Interviewer: The target is acyl-coenzyme A thioesterase 13: MLLFIPFLVIQMKLHSATPGKVVCEMKVEEEHTNRGGTLHGGLTATLVDVVSTAALLYTERAAPGVSVDMNITYTSAAKIGEDILITAQILKQGKTLAFATVDLTNKATGKLIAQGRHTKFLGN

The starting binder is a nanobody: QVQLVESGGGLVQPGGSLRLSCAASGFTSSTSFDTWVRQAPGKGPEWIAVIIFDVPLTRTDSTKGRFTISRDNAKNTLYLQMTSLKPEDTALYYCAKYALDPRGRLRYYRGPGTQVTVSS

The two are predicted to dock like this:
């Protein structure tokens, strides 16, 4: 599911990066939230996609791929003013497909906000 | 509406320098990542450098520190500074963005590329 966010600026810091693993940090701002002041589920999906793709670009194959499947489990809310970590990790990268996991966690408490799985097609 | 246009390629002697530019227009969000990719005849694409949000990274051993990626967000323009060019750097160089389209969908975009030819 893709969120329409024509004016959204996603200001993320790269916390760390190694081959196949990227950790980004983002502060939840009002423009990132639904009317109830919690992180919009559609933006969570965008973060899963973007950060897992960044993790893939750090690998030897260094290709962005095309999304085939993305599954997201939302476990708790993230509120305005909280800092979140987005941790993407390539679980497996074959010739044709790459498989990634992405965890969104509260930076201060470690509480899981959401967990995603993302499968990307790398081409032949 | 969305457009990426590379420029700055050309014929250059070994040891020379070039600065490639990629002008972006029609994008409604500036914050995903921007890359330079090259493709030599008969070879697959090679990702050279990337800016992940605001963090530049150069990721290929083949450039060995000779290439630098940068971006001017005010001008919506991505750059690749190339120095100490070698014949094996001869390729079509194109920029790519992973960014939201006008309908809010995350998409991969690439430009048509600019040819760099390094020959003595």
């Amino acid at each position: 599911m893709l969120l329409f966010i024509p004016f959204l600026v996603i200001q993320m810091k790269l916390h760390s990066a190694t081959p196949g693993k990227v950790v980004c940090e983002m502060k939840v701002e009002e423009e990132h939230t639904n009317r109830g002041g919690t992180l919009h589920g559609g933006l969570t999906a965008t973060l899963v996609d973007v950060v897992s793709t960044a993790a893939l670009l750090y690998t030897e194959r260094a290709a962005p791929g095309v999304s085939v499947d993305m599954n997201i489990t939302y476990t708790s809310a993230a509120k305005i003013g909280e800092d979140i970590l987005i941790t993407a990790q390539i679980l497996k990268q074959g010739k044709t497909l790459a498989f990634a996991t992405v965890d969104l966690t509260n930076k201060a408490t470690g509480k899981l906000i959401a967990q995603g799985r993302h499968t990307k097609f790398l081409g032949n | 509406q969305v457009q990426l246009v590379e420029s700055g390629g050309g014929l250059v002697q070994p040891g020379g320098s070039l600065r490639l530019s990629c002008a972006a227009s029609g994008f409604t969000s500036s914050t995903s990542f921007d890359t330079w990719v090259r493709q030599a005849p008969g070879k697959g694409p090679e990702w050279i450098a990337v800016i992940i949000f605001d963090v530049p990274l150069t990721r290929t051993d083949s450039t060995k520190g000779r290439f630098t990626i940068s971006r001017d967000n005010a001008k919506n323009t991505l750059y690749l500074q190339m120095t100490s060019l070698k014949p094996e750097d001869t390729a079509l160089y194109y920029c790519a963005k992973y960014a939201l389209d006008p309908r809010g969908r995350l998409r991969y975009y690439r430009g048509p590329g600019t040819q760099v030819t390094v020959s003595s």

Where do they meet?

Designer: On a largely hydrophobic helical face carrying target V50, T53, A54, L57 and Y58, with acidic D49 alongside and loops supplying I10, M12 and P64. All three binder CDR loops touch the site, as does framework W47. Numbering is sequential along each chain. Every structure, gain, loss and tie here is computed, not measured.

Interviewer: Is R105→E harmful or helpful to the complex?

Designer: Neither; it is predicted to be roughly neutral. This CDR3 arginine only grazes target L2, and glutamate finds no lasting partner, so reversing the charge probably has little to disrupt in this pose.

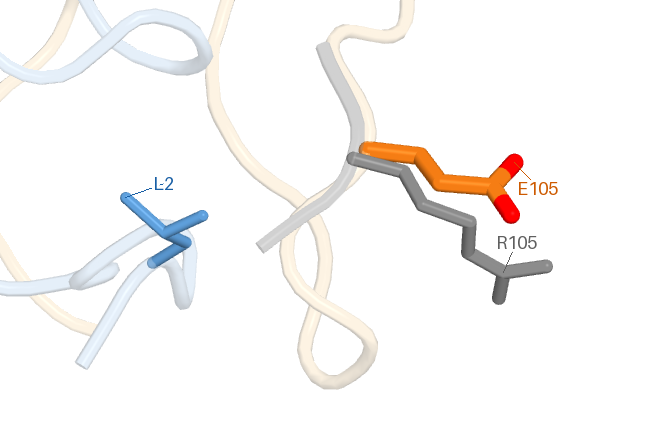
R105→E near target L2, with the old side chain gray, the new one orange and target residues blue. Throughout, dashed lines are the polar contacts of just the one model drawn; a bond that most other predictions lack is treated as absent in the text.

Interviewer: Might R59→K + Y98→E bind more poorly?

Designer: No, predicted binding is similar. In CDR2, lysine keeps the hydrogen bond to target T59's backbone but loses the one to Y58's. In CDR3, glutamate gives up tyrosine's contacts with target D49 and T53, suggesting they contribute little.

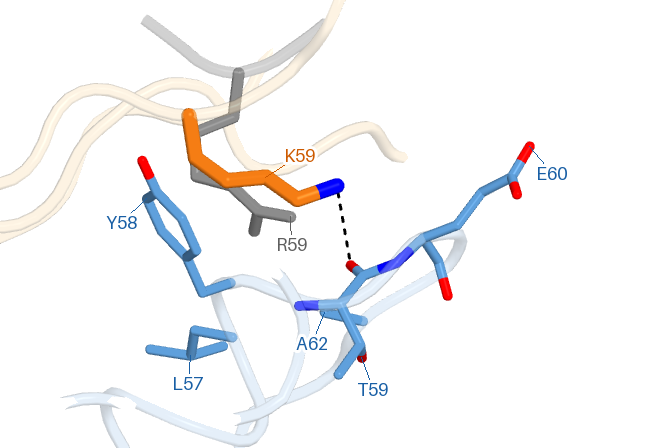
R59→K with target L57, Y58, T59, E60 and A62.

Interviewer: Should I prioritize F53→Y?

Designer: No particular reason; computed binding hardly changes. The CDR2 phenylalanine rests against target M12 and V50. With the added hydroxyl, the binder sits differently and tyrosine only brushes the target. The contacts don't explain the tie.

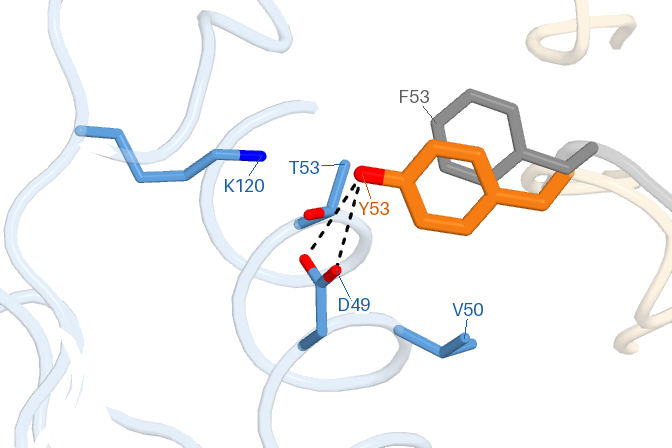
F53→Y with target D49, V50, T53 and K120, the old binder overlaid on the new pose.

Interviewer: Is I52→F + R59→W likely to reinforce the interaction?

Designer: No, it is predicted to stay much the same. Binder F52 reaches target L14 and C24, and W59 lies against target L57 and E60. But the pose shifts and binder F53 leaves target V50, so gains and losses may cancel. The starting design remains the baseline.

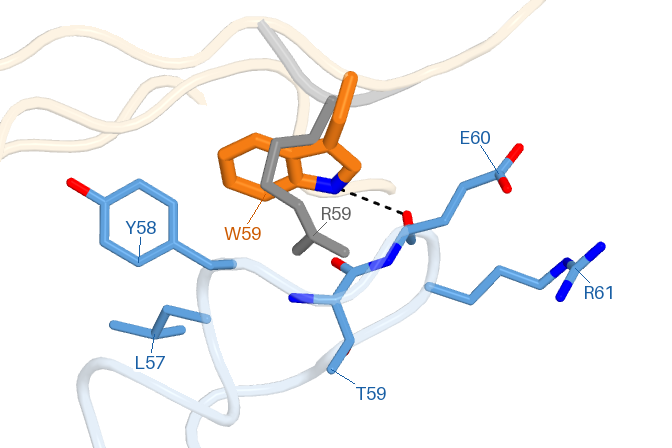
R59→W with target L57 through R61, the old binder overlaid on the new pose.

Interviewer: Does F53→I + L106→T help or harm?

Designer: It harms predicted binding. No reliable pose emerges, so the new contacts are unknown. Smaller side chains may cover less of target M12 and V50 from position 53, or of target D49 from position 106.

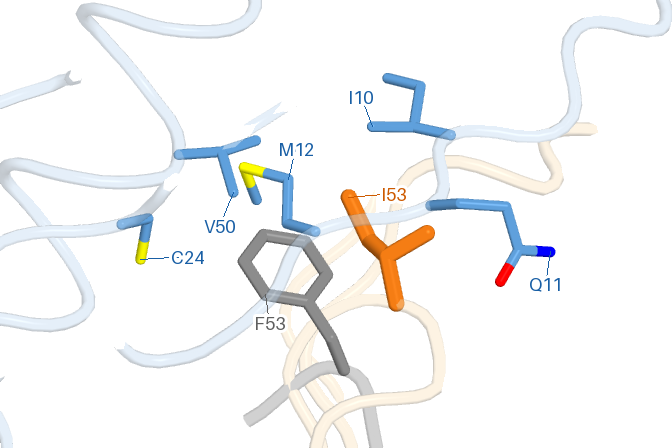
F53→I with target I10, Q11, M12, C24 and V50.

Interviewer: Would you expect poorer binding from T58→I + Y98→L?

Designer: No, better binding is expected, and this becomes the baseline. Leucine trades tyrosine's contacts at target D49 and T53 for the nonpolar ring of P64. The pose shifts, bringing binder F33, L100 and L106 against target A54, T46 and T53, respectively. Binder position 58 has no stable contact either way, but an indirect contribution is possible.

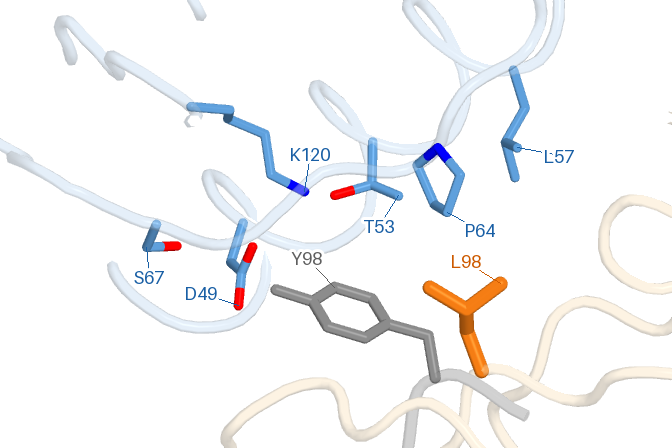
Y98→L with target D49, T53, L57 and P64.

Interviewer: Does I52→F + V55→I deserve priority?

Designer: No, predicted binding falls. Phenylalanine adds target L14 and C24 to its A54 contact, while position 55 stays on L14. However, binder F53 loses target C24, and binder T31 and R59 lose hydrogen bonds to the target backbone. Extra bulk in CDR2 may displace its neighbours.

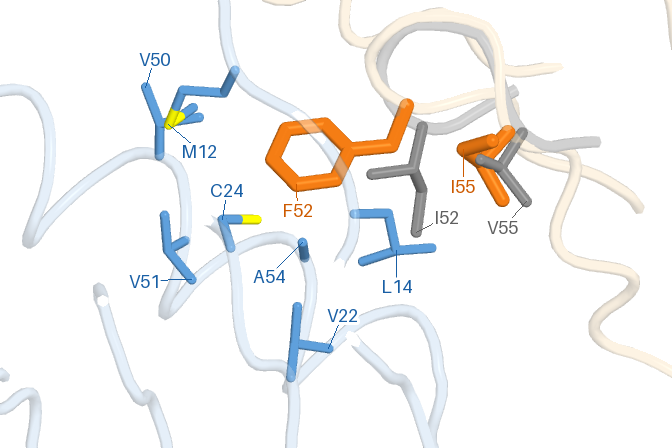
I52→F + V55→I with target M12, L14, C24 and A54.

Interviewer: Would L57→R + R103→S strengthen the interaction?

Designer: Yes, in the prediction, and both carry forward. Arginine's long chain preserves the packing against target Y58, and it adds a hydrogen bond to that residue's backbone. Serine gives up only glancing contact with target L3 and F4. Binder L106 also gains a backbone hydrogen bond to target D49. Neither mutation can take sole credit.

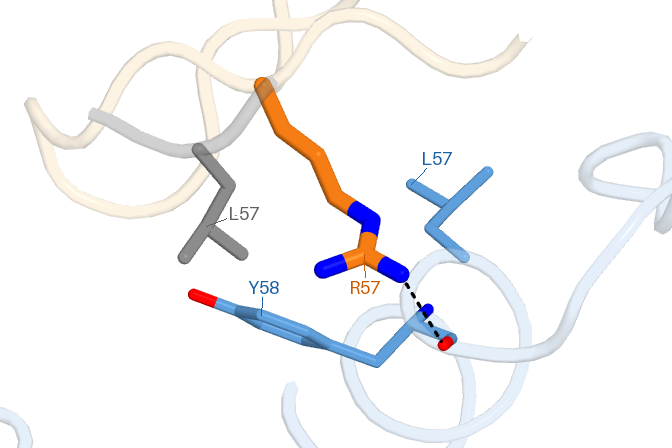
Binder L57→R with target L57 and Y58.

Interviewer: Is L98→M + R105→K helpful or harmful?

Designer: Harmful, as modelled. Methionine keeps target P64 and adds T53. In this baseline, though, binder R105 forms a salt bridge with target D49 and a hydrogen bond to S67, and lysine holds neither. Arginine's broad, branched tip may matter beyond its charge.

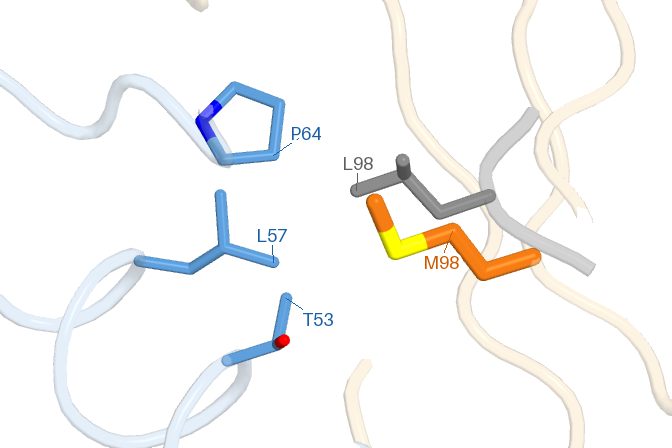
L98→M with target T53, L57 and P64.

Interviewer: Might S29→I + L98→Y bind less well?

Designer: Yes, poorer binding is expected. Isoleucine gives CDR1 a new contact with target F7, and tyrosine touches target L57 as well as P64. Those added contacts don't explain the decline.

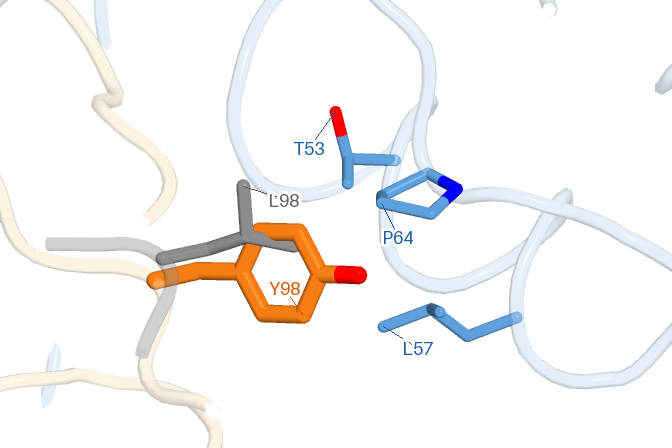
L98→Y with target T53, L57 and P64.

Interviewer: Should R57→I be high on my list?

Designer: No, computed binding drops. Isoleucine still leans on target Y58, but its side chain cannot hydrogen-bond to the backbone, and binder F53 loses target A54. This single mutation suggests that arginine offers more here than packing.

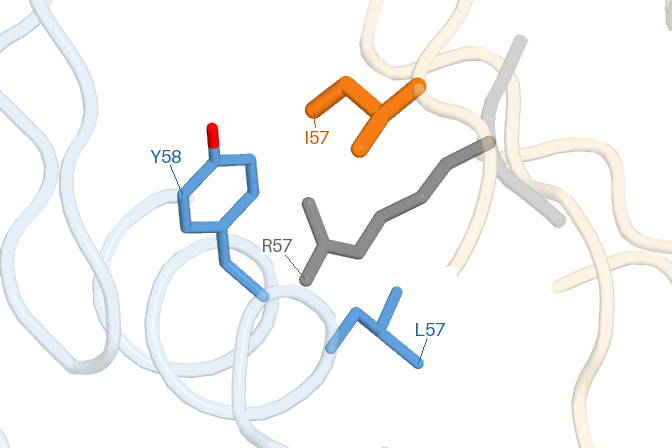
Binder R57→I with target L57 and Y58.

Interviewer: Is the interaction likely to be reinforced by F53→T + P102→Q?

Designer: No, it is predicted to be severely undermined, with no dependable pose. In the baseline, F53 nestles among target M12, C24, V50 and A54, and P102 meets target P6. Small, polar threonine probably fills that hydrophobic patch poorly, though losing proline could also loosen CDR3.

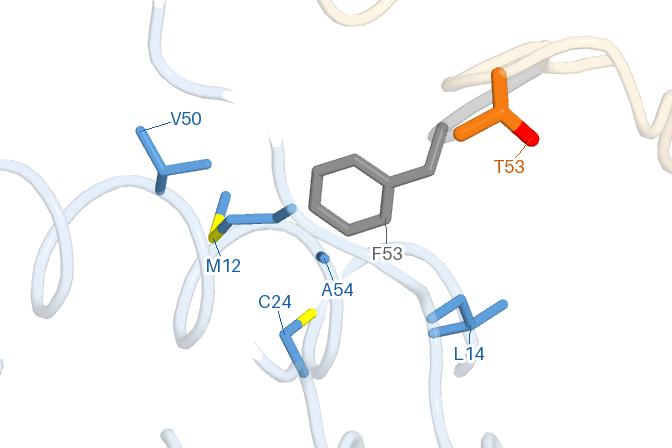
F53→T with target M12, L14, C24, V50 and A54, the variant overlaid on the earlier pose.

Interviewer: Does S30→T + P102→T harm or help?

Designer: Neither; the estimate is about level, so the baseline stays. Position 30 only skims the target with either residue, and T102 replaces proline's packing with a light touch on target P6 and F7. The proline seems dispensable, which points toward F53→T as the previous design's larger problem.

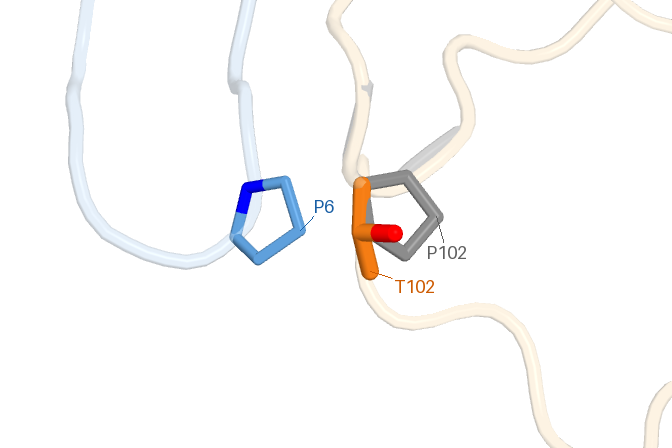
P102→T with target P6.

Interviewer: Could S29→R + F33→H bind more poorly?

Designer: Yes, far more poorly by prediction, and its pose is uncertain. Binder S29 has no regular partner, whereas F33 in CDR1 spans target V50, T53, A54 and L57. The more polar histidine plausibly suits that surface badly, although the arginine may contribute.

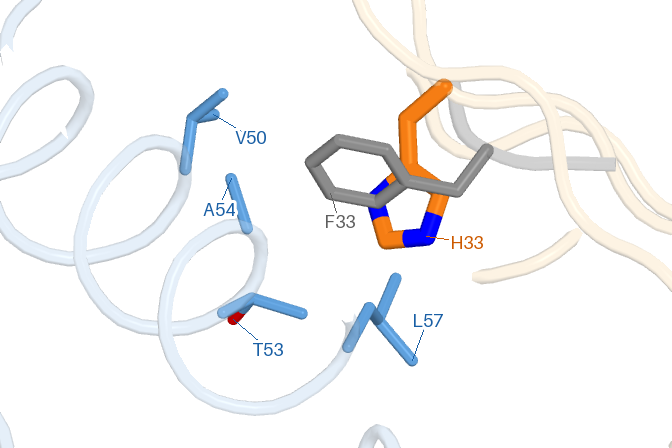
F33→H with target V50, T53, A54 and L57.

Interviewer: Should I prioritize T31→I?

Designer: Yes, predicted binding rises, making it the baseline. Threonine scarcely reaches target I10, while isoleucine settles against both I10 and V50. A larger, nonpolar side chain probably matches these hydrophobic neighbours better. Binder S30 also gains a hydrogen bond to target L8's backbone.

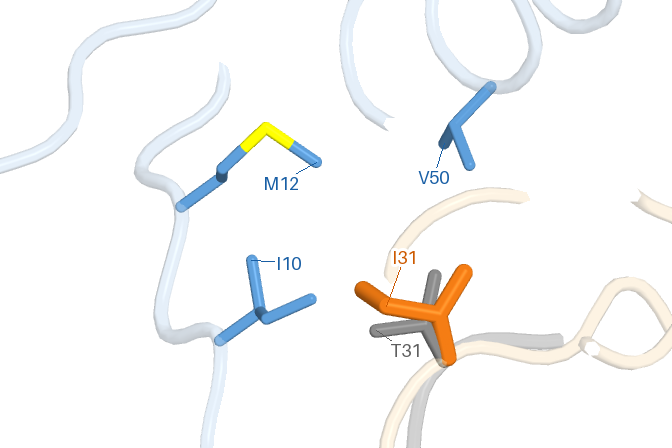
T31→I with target I10, M12 and V50.

Interviewer: Would I31→Y + R105→K reinforce the interaction?

Designer: No, it is predicted to weaken greatly. Tyrosine hydrogen-bonds to the backbone of target I10 and M12 but loses V50. Lysine forfeits the salt bridge to target D49 and the contacts with S67 and M70. Both designs containing K105 fare worse, though neither isolates it.

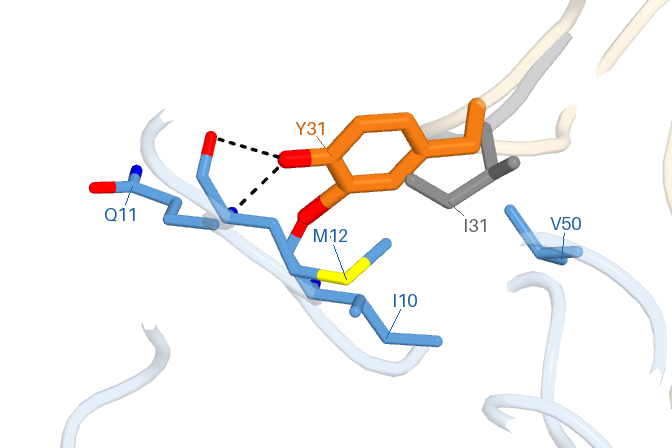
I31→Y with target I10, Q11, M12 and V50.

Interviewer: Which design is best overall?

Designer: The one carrying T31→I + L57→R + T58→I + Y98→L + R103→S, predicted to bind far better than the start: QVQLVESGGGLVQPGGSLRLSCAASGFTSSISFDTWVRQAPGKGPEWIAVIIFDVPRIRTDSTKGRFTISRDNAKNTLYLQMTSLKPEDTALYYCAKLALDPSGRLRYYRGPGTQVTVSS

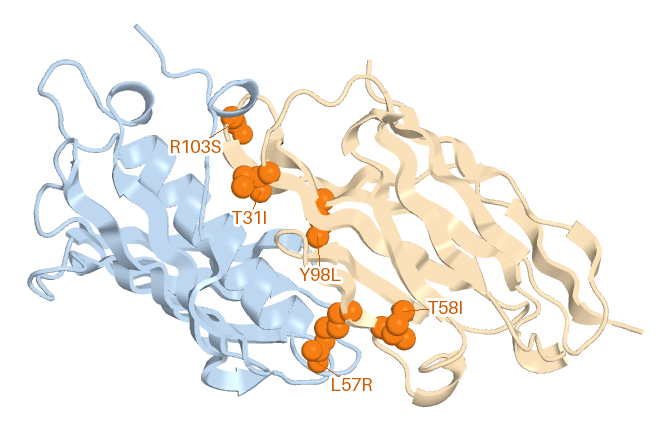
The whole final complex, target pale blue and binder pale orange, with side chains that differ from the start as orange spheres.

Interviewer: What does this target want from a binder?

Designer: The predictions favor a hydrophobic centre: isoleucine at binder position 31 against target I10 and V50, phenylalanines at 33 and 53 over the helical face, and probably leucine at 98 against target P64. Around it they favor arginines, at 57 to bond with target Y58's backbone and, in the final pose, apparently at 105 to pair with target D49.

They argue against smaller or more polar replacements for binder F33 and F53, enlarging 52 and 55 together, and tyrosine at 31 with lysine at 105, though these warnings come from paired mutations. Additional contacts alone are no guarantee of better predicted binding.